# Designing a minibinder against an Mrr domain protein

The target is a restriction endonuclease type IV Mrr domain-containing protein from Planctomycetaceae, possibly just one domain of it.

Target sequence: MKEEPTQKHDSDSSEQRAAESEILAALEQKWGVQFGEDGPDIDQHVRLDGFADGETPTCVEIWAHQGRAKGGQIGKVMKDLCKLLLVEKLLGKACRKVFAVCDEAAIAFLQNSWQGRFAEEYGIELLVAEISDDARQRVCSAQQRQFR

Starting binder sequence: MSKAEEIMIYIMAHRDGDEDLPEAYERIKESIGITSEDLREAAEILERLFPADDEDIQALIRSLREEADQ

Predicted starting complex, target first:
């Protein structure tokens, strides 16, 4: 069942979700996996942006943010990193854990930060996902509207 | 993964906004029998991994230590 949007004019959220779908599709092609619609079969309160079951499941959280990270956005990064670890713990088997970023400046910041050290400590891959120029521009525009 | 790490990860994954100890903490507290020592160790892990000037994490660390003192 498709989720029902409860907020009108929240185009930032819908542009980010559209970018996430594009990123997941690109990762499916790159890795030869299929991200399921239902997520991991462990807890309805723990949802990942992408989950591909298998002998070694692939767990993905996506940060579609464009440009340099800001304080509130950094807090959401740590939440997403911890969700990846929690899913692996609850599944009880090793998972490939990926935090996908779609902006070069954002990942450069993370790689030189304590968030990057945290990801390295716990075996989380940080990578730059490819998105179309149109999706990138839509996310950029939505972010600018969000900060009015 | 240690019990303190599990507590830390669970809390961080369930925080909404700037709340220090989320309601989800009460679920795990009942599930795994958290001790004062577990909470203090979780606070120390956070203190090691996060910068001292991260105000949100410092507030969480204080909340864990206050909970441990009860």

Every structure and outcome here is a computed prediction, and no affinity has been measured.

## Helix 1 and the binder's loops

What happens when the starting design, our first parent, takes the loop mutations p.Asp16Gln and p.Phe50Tyr? The variant scores far below the parent, with no reliable binding pose. In the parent, Asp16 forms a salt bridge with the target's Lys79, and Phe50 rests against the target's Met78 and Trp114. Glutamine gives up the charge and tyrosine brings a hydroxyl to a greasy patch, so either could be responsible.

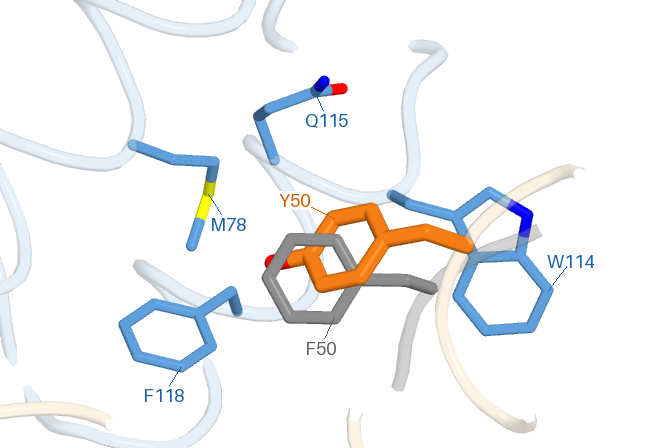
The p.Phe50Tyr mutation, with the old side chain in gray, the new one in orange, and target residues Met78, Trp114, Gln115 and Phe118 in blue. In every panel, a dashed line is a polar contact in that particular model; the description keeps to bonds found in a majority of the models.

How do p.Glu5Met, p.Ala13Leu and p.Phe50Asp fare together? They are expected to hurt, and the binder shifts on the target. In helix 1, Met5 trades a hydrogen bond to target Tyr122 for packing on Phe118 and Tyr122. Leu13 keeps alanine's contacts with target Cys82 and Lys83, but touches Lys79 in place of Leu86. Asp50 loses the phenyl ring's packing and, like Leu49, makes a backbone hydrogen bond to target Arg117, while Asp54 reaches target Trp114. These gains apparently fail to repay the losses, which include the packing of binder Ile9 and Tyr10 on Leu86.

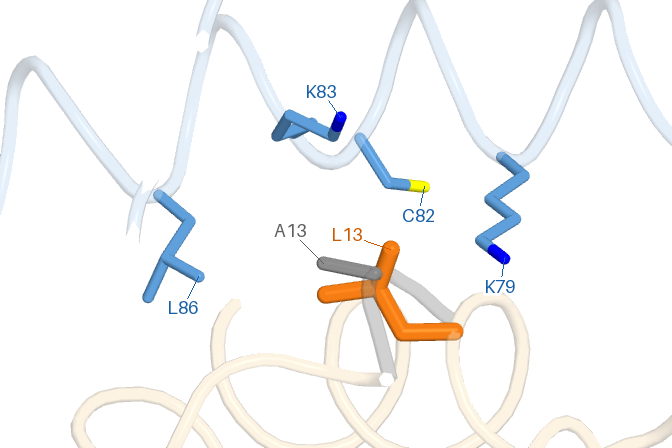
The p.Ala13Leu mutation beside target Lys79, Cys82, Lys83 and Leu86.

Does the binder gain from p.Ala13Gly with p.Ile45His? The calculation strongly disfavors the pair and finds no dependable pose. Glycine removes the methyl group that nestles among target Cys82, Lys83 and Leu86, and it tends to loosen helices. Ile45, in helix 3, has no steady target contact, so any harm from histidine may come through the binder's own fold.

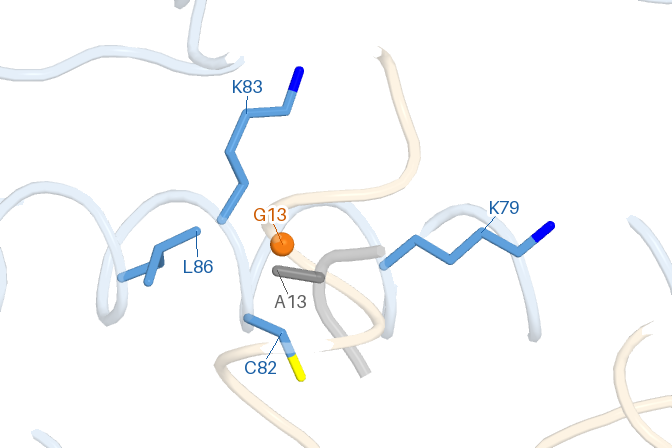
Target Lys79, Cys82, Lys83 and Leu86 around p.Ala13Gly.

What about p.Glu5Ile and p.Phe50Trp? This pair is expected to reduce affinity sharply, and the complex becomes uncertain. Isoleucine cannot make the hydrogen bond from Glu5 to target Tyr122, and tryptophan may be too bulky for the space by target Met78 and Trp114.

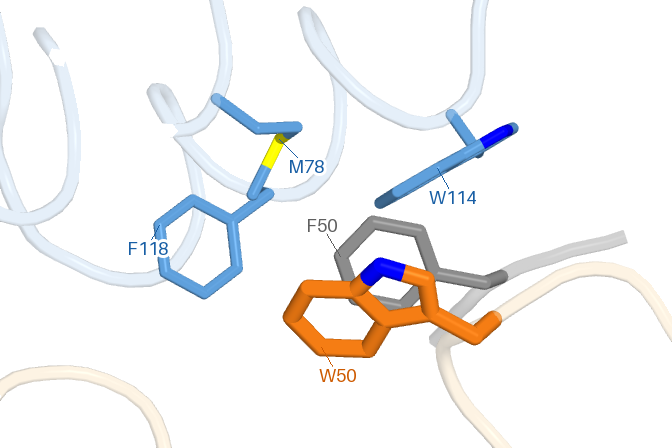
The p.Phe50Trp mutation near target Met78, Trp114 and Phe118.

## Around the target's Lys89 and Trp114

Where do p.Glu6Asp and p.Phe50Leu leave the design? It scores far below the parent and has no trustworthy placement. Glu6, in helix 1, both lies against target Lys89 and pairs with its charge. Aspartate keeps the negative charge but is a carbon shorter, while leucine offers target Met78 and Trp114 less surface than phenylalanine. Conservative mutations can still spoil a fit.

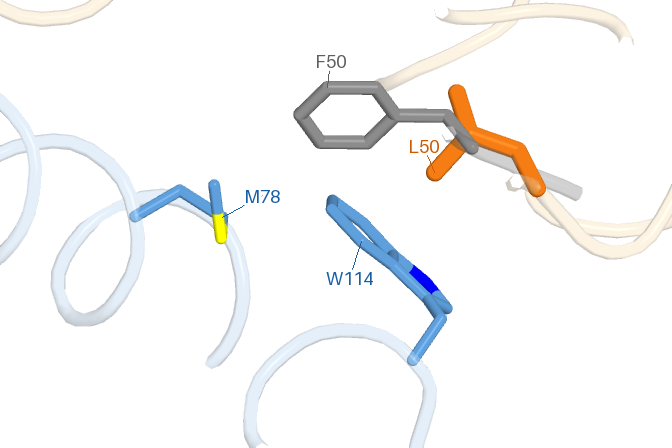
Target Met78 and Trp114 beside p.Phe50Leu.

And if p.Glu6Asp comes with p.Pro51Asp? The combination is expected to hurt badly, again leaving the pose unresolved. Pro51 stiffens its loop and lays its ring on target Trp114, and a flexible, charged aspartate is a poor substitute. Asp6 is common to this round and the last, but without a test of it alone, it remains only a suspect.

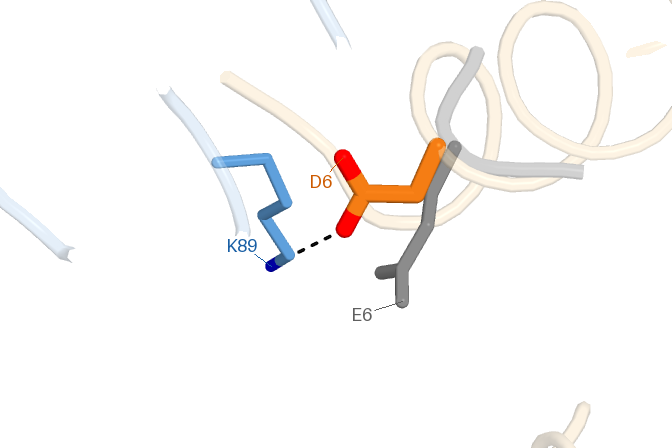
The p.Glu6Asp mutation next to target Lys89.

What follows from p.His14Val, p.Leu49Tyr and p.Phe50Val? The trio is heavily disfavored by the calculation, with no convincing complex. In the parent, His14 of helix 1 touches target Val46, and Leu49 of helix 3 meets target Phe118. Enlarging residue 49 while shrinking its neighbor may upset the fit along the target's aromatic rings.

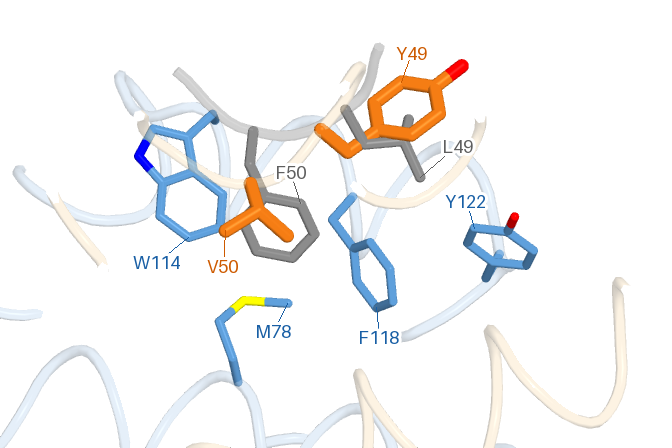
The p.Leu49Tyr and p.Phe50Val mutations, laid onto the parent's pose, with target Met78, Trp114, Phe118 and Tyr122.

## The face of helix 1

How does the helix respond to p.Ile9Trp, p.Tyr10Ile and p.His14Thr? A large drop in affinity is predicted, and no pose can be trusted. Ile9 fits against target Cys82, Leu85 and Leu86, with Tyr10 also covering Leu86. Tryptophan could overcrowd that spot, while isoleucine and threonine, which branch close to the backbone, reshape the helix face.

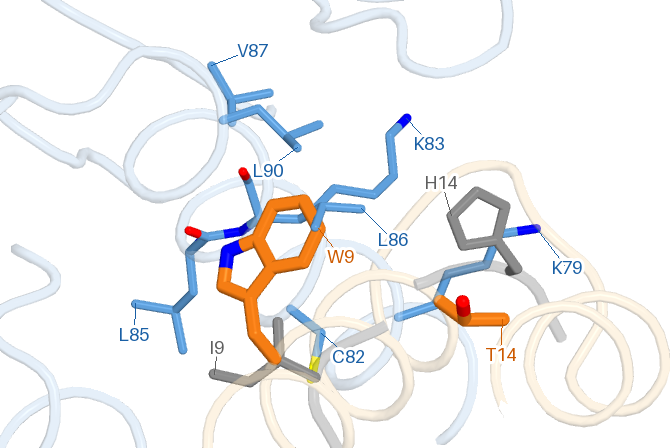
The p.Ile9Trp and p.His14Thr mutations, laid onto the parent's pose, with target residues including Cys82, Leu85, Leu86 and Leu90.

What do p.Ile9Val, p.Ala13Val and p.His14Thr do? They score far below the parent, without a settled pose. Valine may underfill the space Ile9 occupies by target Leu85 yet overfill the one Ala13 occupies by target Lys83. All three new residues are also weaker helix formers than alanine.

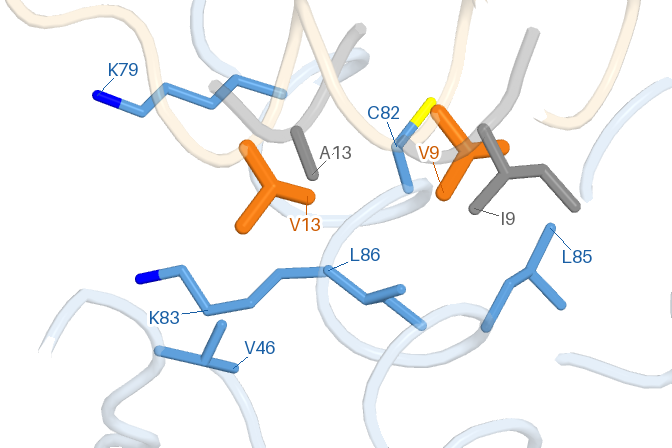
The p.Ala13Val and p.Ile9Val mutations among target Val46, Lys79, Cys82, Lys83, Leu85 and Leu86.

## The target's aromatic patch and its neighbors

Does the pairing of p.Glu5Trp and p.Pro51Leu pay off? It is expected to hurt greatly, leaving the binder's position in doubt. Tryptophan replaces the carboxylate that bonds to target Tyr122, and leucine replaces the rigid ring on target Trp114. Greasier side chains do not automatically suit aromatic partners.

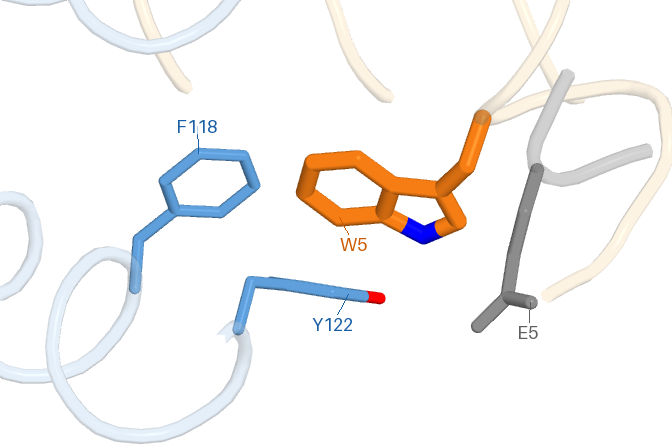
Target Phe118 and Tyr122 alongside p.Glu5Trp.

What comes of p.Leu49Ser, p.Pro51Ile and p.Asp54Thr? The calculation strongly disfavors them and yields no credible pose. Serine is small and polar, so it would probably expose target Phe118 where Leu49 covers it. The proline on target Trp114 goes too, while Asp54, in the loop, has no steady contact to lose.

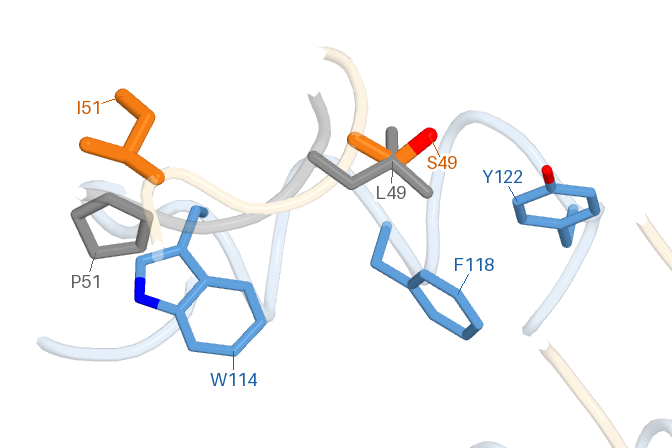
The p.Leu49Ser and p.Pro51Ile mutations facing target Trp114, Phe118 and Tyr122.

Next, how do p.Glu6Gln, p.Met8Ala and p.Ala13Leu compare with the parent? They score far below it, and no pose stands out. Glutamine cannot form a salt bridge with target Lys89, alanine gives up Met8's glancing touch on target Phe118, and leucine may crowd the space beside target Cys82.

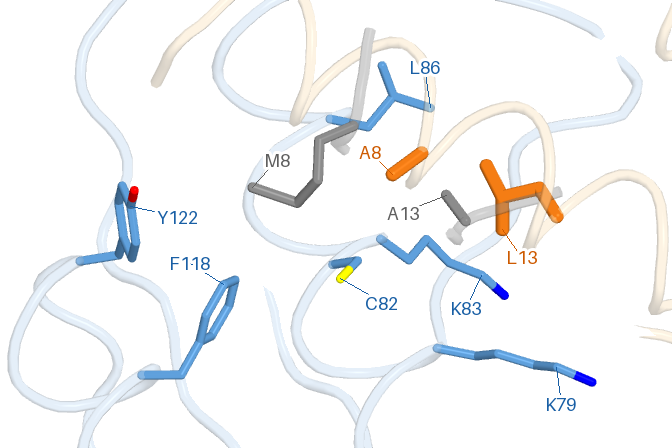
The p.Ala13Leu and p.Met8Ala mutations with target Lys79, Cys82, Lys83, Leu86, Phe118 and Tyr122.

What is the effect of p.Asp38Glu with p.Phe50Met? Affinity is expected to fall steeply, with no dependable pose. Asp38, in helix 3, has no steady contact with the target, and methionine keeps a nonpolar side chain where Phe50 meets target Met78 and Trp114. The contacts do not explain so large a loss.

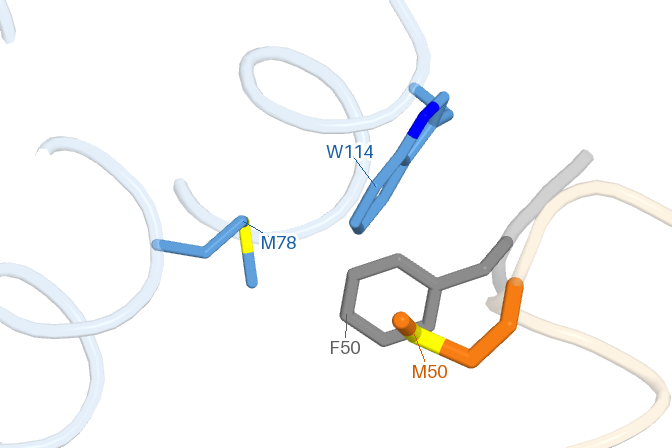
The p.Phe50Met mutation beside target Met78 and Trp114.

## Along the target's Cys82 helix

What would p.Glu6Pro and p.Ala13Lys bring? They are heavily disfavored by the calculation, which cannot place the binder with confidence. Proline removes the salt bridge to target Lys89 and may distort helix 1. Lysine puts a long, positive side chain where alanine fits, close to the target's own Lys79 and Lys83.

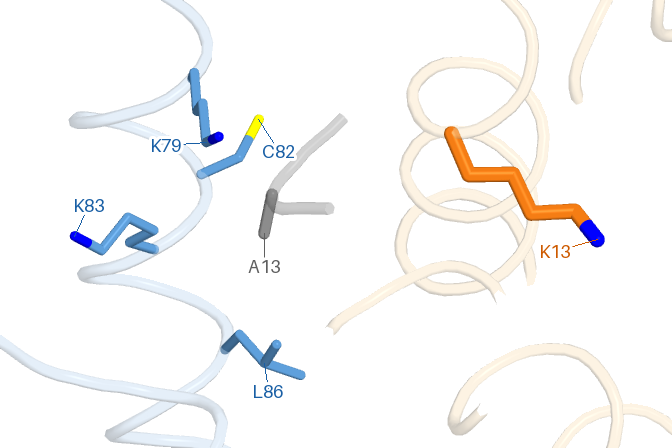
The p.Ala13Lys mutation, laid onto the parent's pose, near target Lys79, Cys82, Lys83 and Leu86.

How does the design do with p.Tyr10Arg, p.Met12Phe and p.Phe50Met? It scores far above the parent and becomes the new parent. Arg10 still lies on target Leu86, presumably through its hydrocarbon stem. Phe12, in helix 1, keeps methionine's contact with target Cys82 and adds Met78. Met50 leaves Met78, stays on target Trp114 and reaches Phe118. Binder Met1 also gains target Lys89, and His14 gains Leu86.

Since p.Phe50Met fared poorly alongside p.Asp38Glu, context seems to matter. Perhaps Phe12 takes over Met78 and frees the flexible methionine to settle on the aromatic rings, though no variant isolates any of the three mutations.

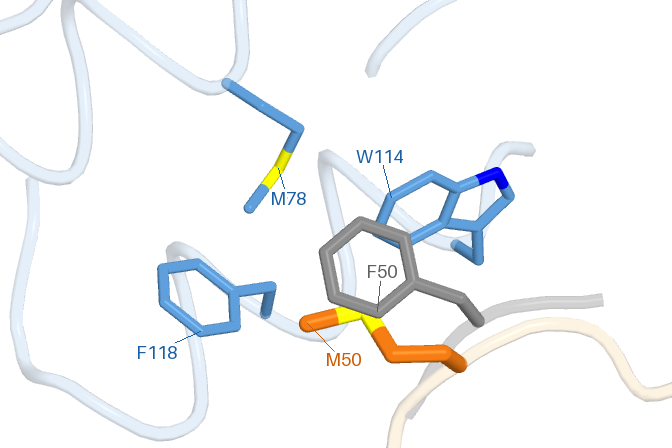
The p.Phe50Met mutation with target Met78, Trp114 and Phe118.

On this parent, what do p.Phe12His, p.Ile45Leu and p.Leu49Gln achieve? They are expected to reduce affinity greatly, and the pose becomes unreliable. Histidine brings a polar ring to target Met78 and Cys82, and glutamine brings an amide where Leu49 now covers target Phe118 and Tyr122. Ile45 only grazes Tyr122, so the added polarity is the likelier cause.

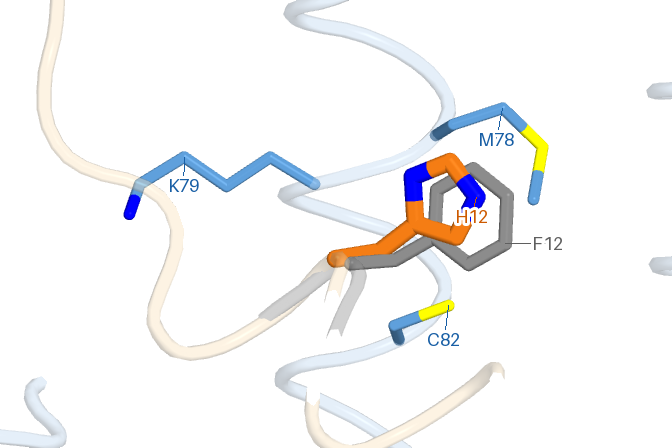
Target Met78, Lys79 and Cys82 around p.Phe12His.

What about p.Ile7Leu and p.His14Thr, both in helix 1? They are expected to help, and both are carried forward. Neither isoleucine nor leucine at position 7 contacts the target steadily, and Thr14 only brushes target Leu86, where histidine packed against it. The contacts therefore do not explain the gain, although leucine may steady the helix. Thr14 also appeared in two low-scoring variants, so those results could not be pinned on it alone.

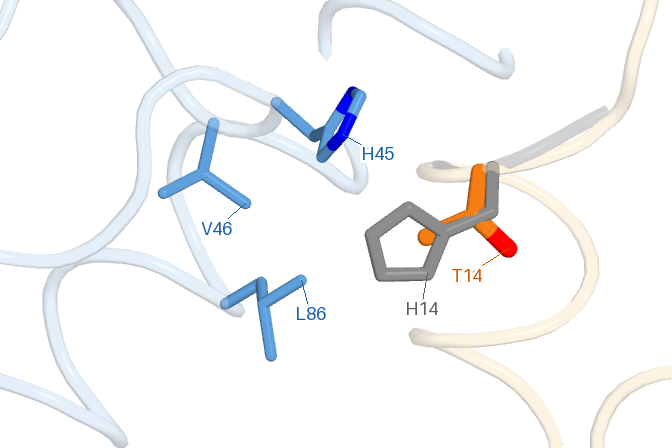
The p.His14Thr mutation near target His45, Val46 and Leu86.

## What the target asks of a binder

The best design carries p.Ile7Leu, p.Tyr10Arg, p.Met12Phe, p.His14Thr and p.Phe50Met. It scores far above the starting design, and its interface is predicted with confidence.

Final binder sequence: MSKAEELMIRIFATRDGDEDLPEAYERIKESIGITSEDLREAAEILERLMPADDEDIQALIRSLREEADQ

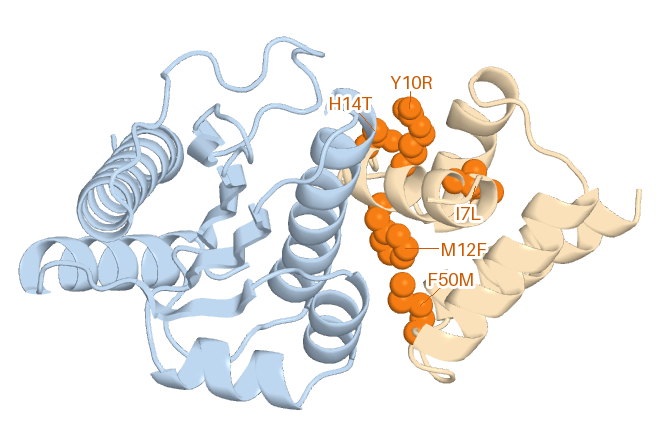
The whole final complex, with the target in pale blue, the binder in pale orange and the side chains that differ from the start as orange spheres.

The predictions favor a closely fitted nonpolar face against the target's Met78, Cys82, Leu85 and Leu86. The binder supplies a medium-sized aliphatic residue at Ile9, a long stem at Arg10, a nonpolar ring at Phe12 and just a methyl at Ala13. Over the target's Trp114 and Phe118, they favor the hydrophobic Leu49, the flexible Met50 (with Phe12 present) and the rigid Pro51, supported by Met8 and Ile57.

Polar contacts frame this core. Binder Glu5 hydrogen-bonds to target Tyr122, Glu6 and Arg48 form salt bridges with target Lys89 and Glu121, and Arg15 makes a backbone hydrogen bond with target Lys79. The starting salt bridge from Asp16 is not a feature of the final interface.

The calculation disfavors every variant that replaces binder Glu5, Glu6, Ile9, Ala13, Leu49 or Pro51. Because mutations always came in groups, these are cautions rather than separate proofs. The safest reading of the predictions is to keep those residues, avoid bulk at position 13, and keep polar side chains away from positions 12, 49 and 50.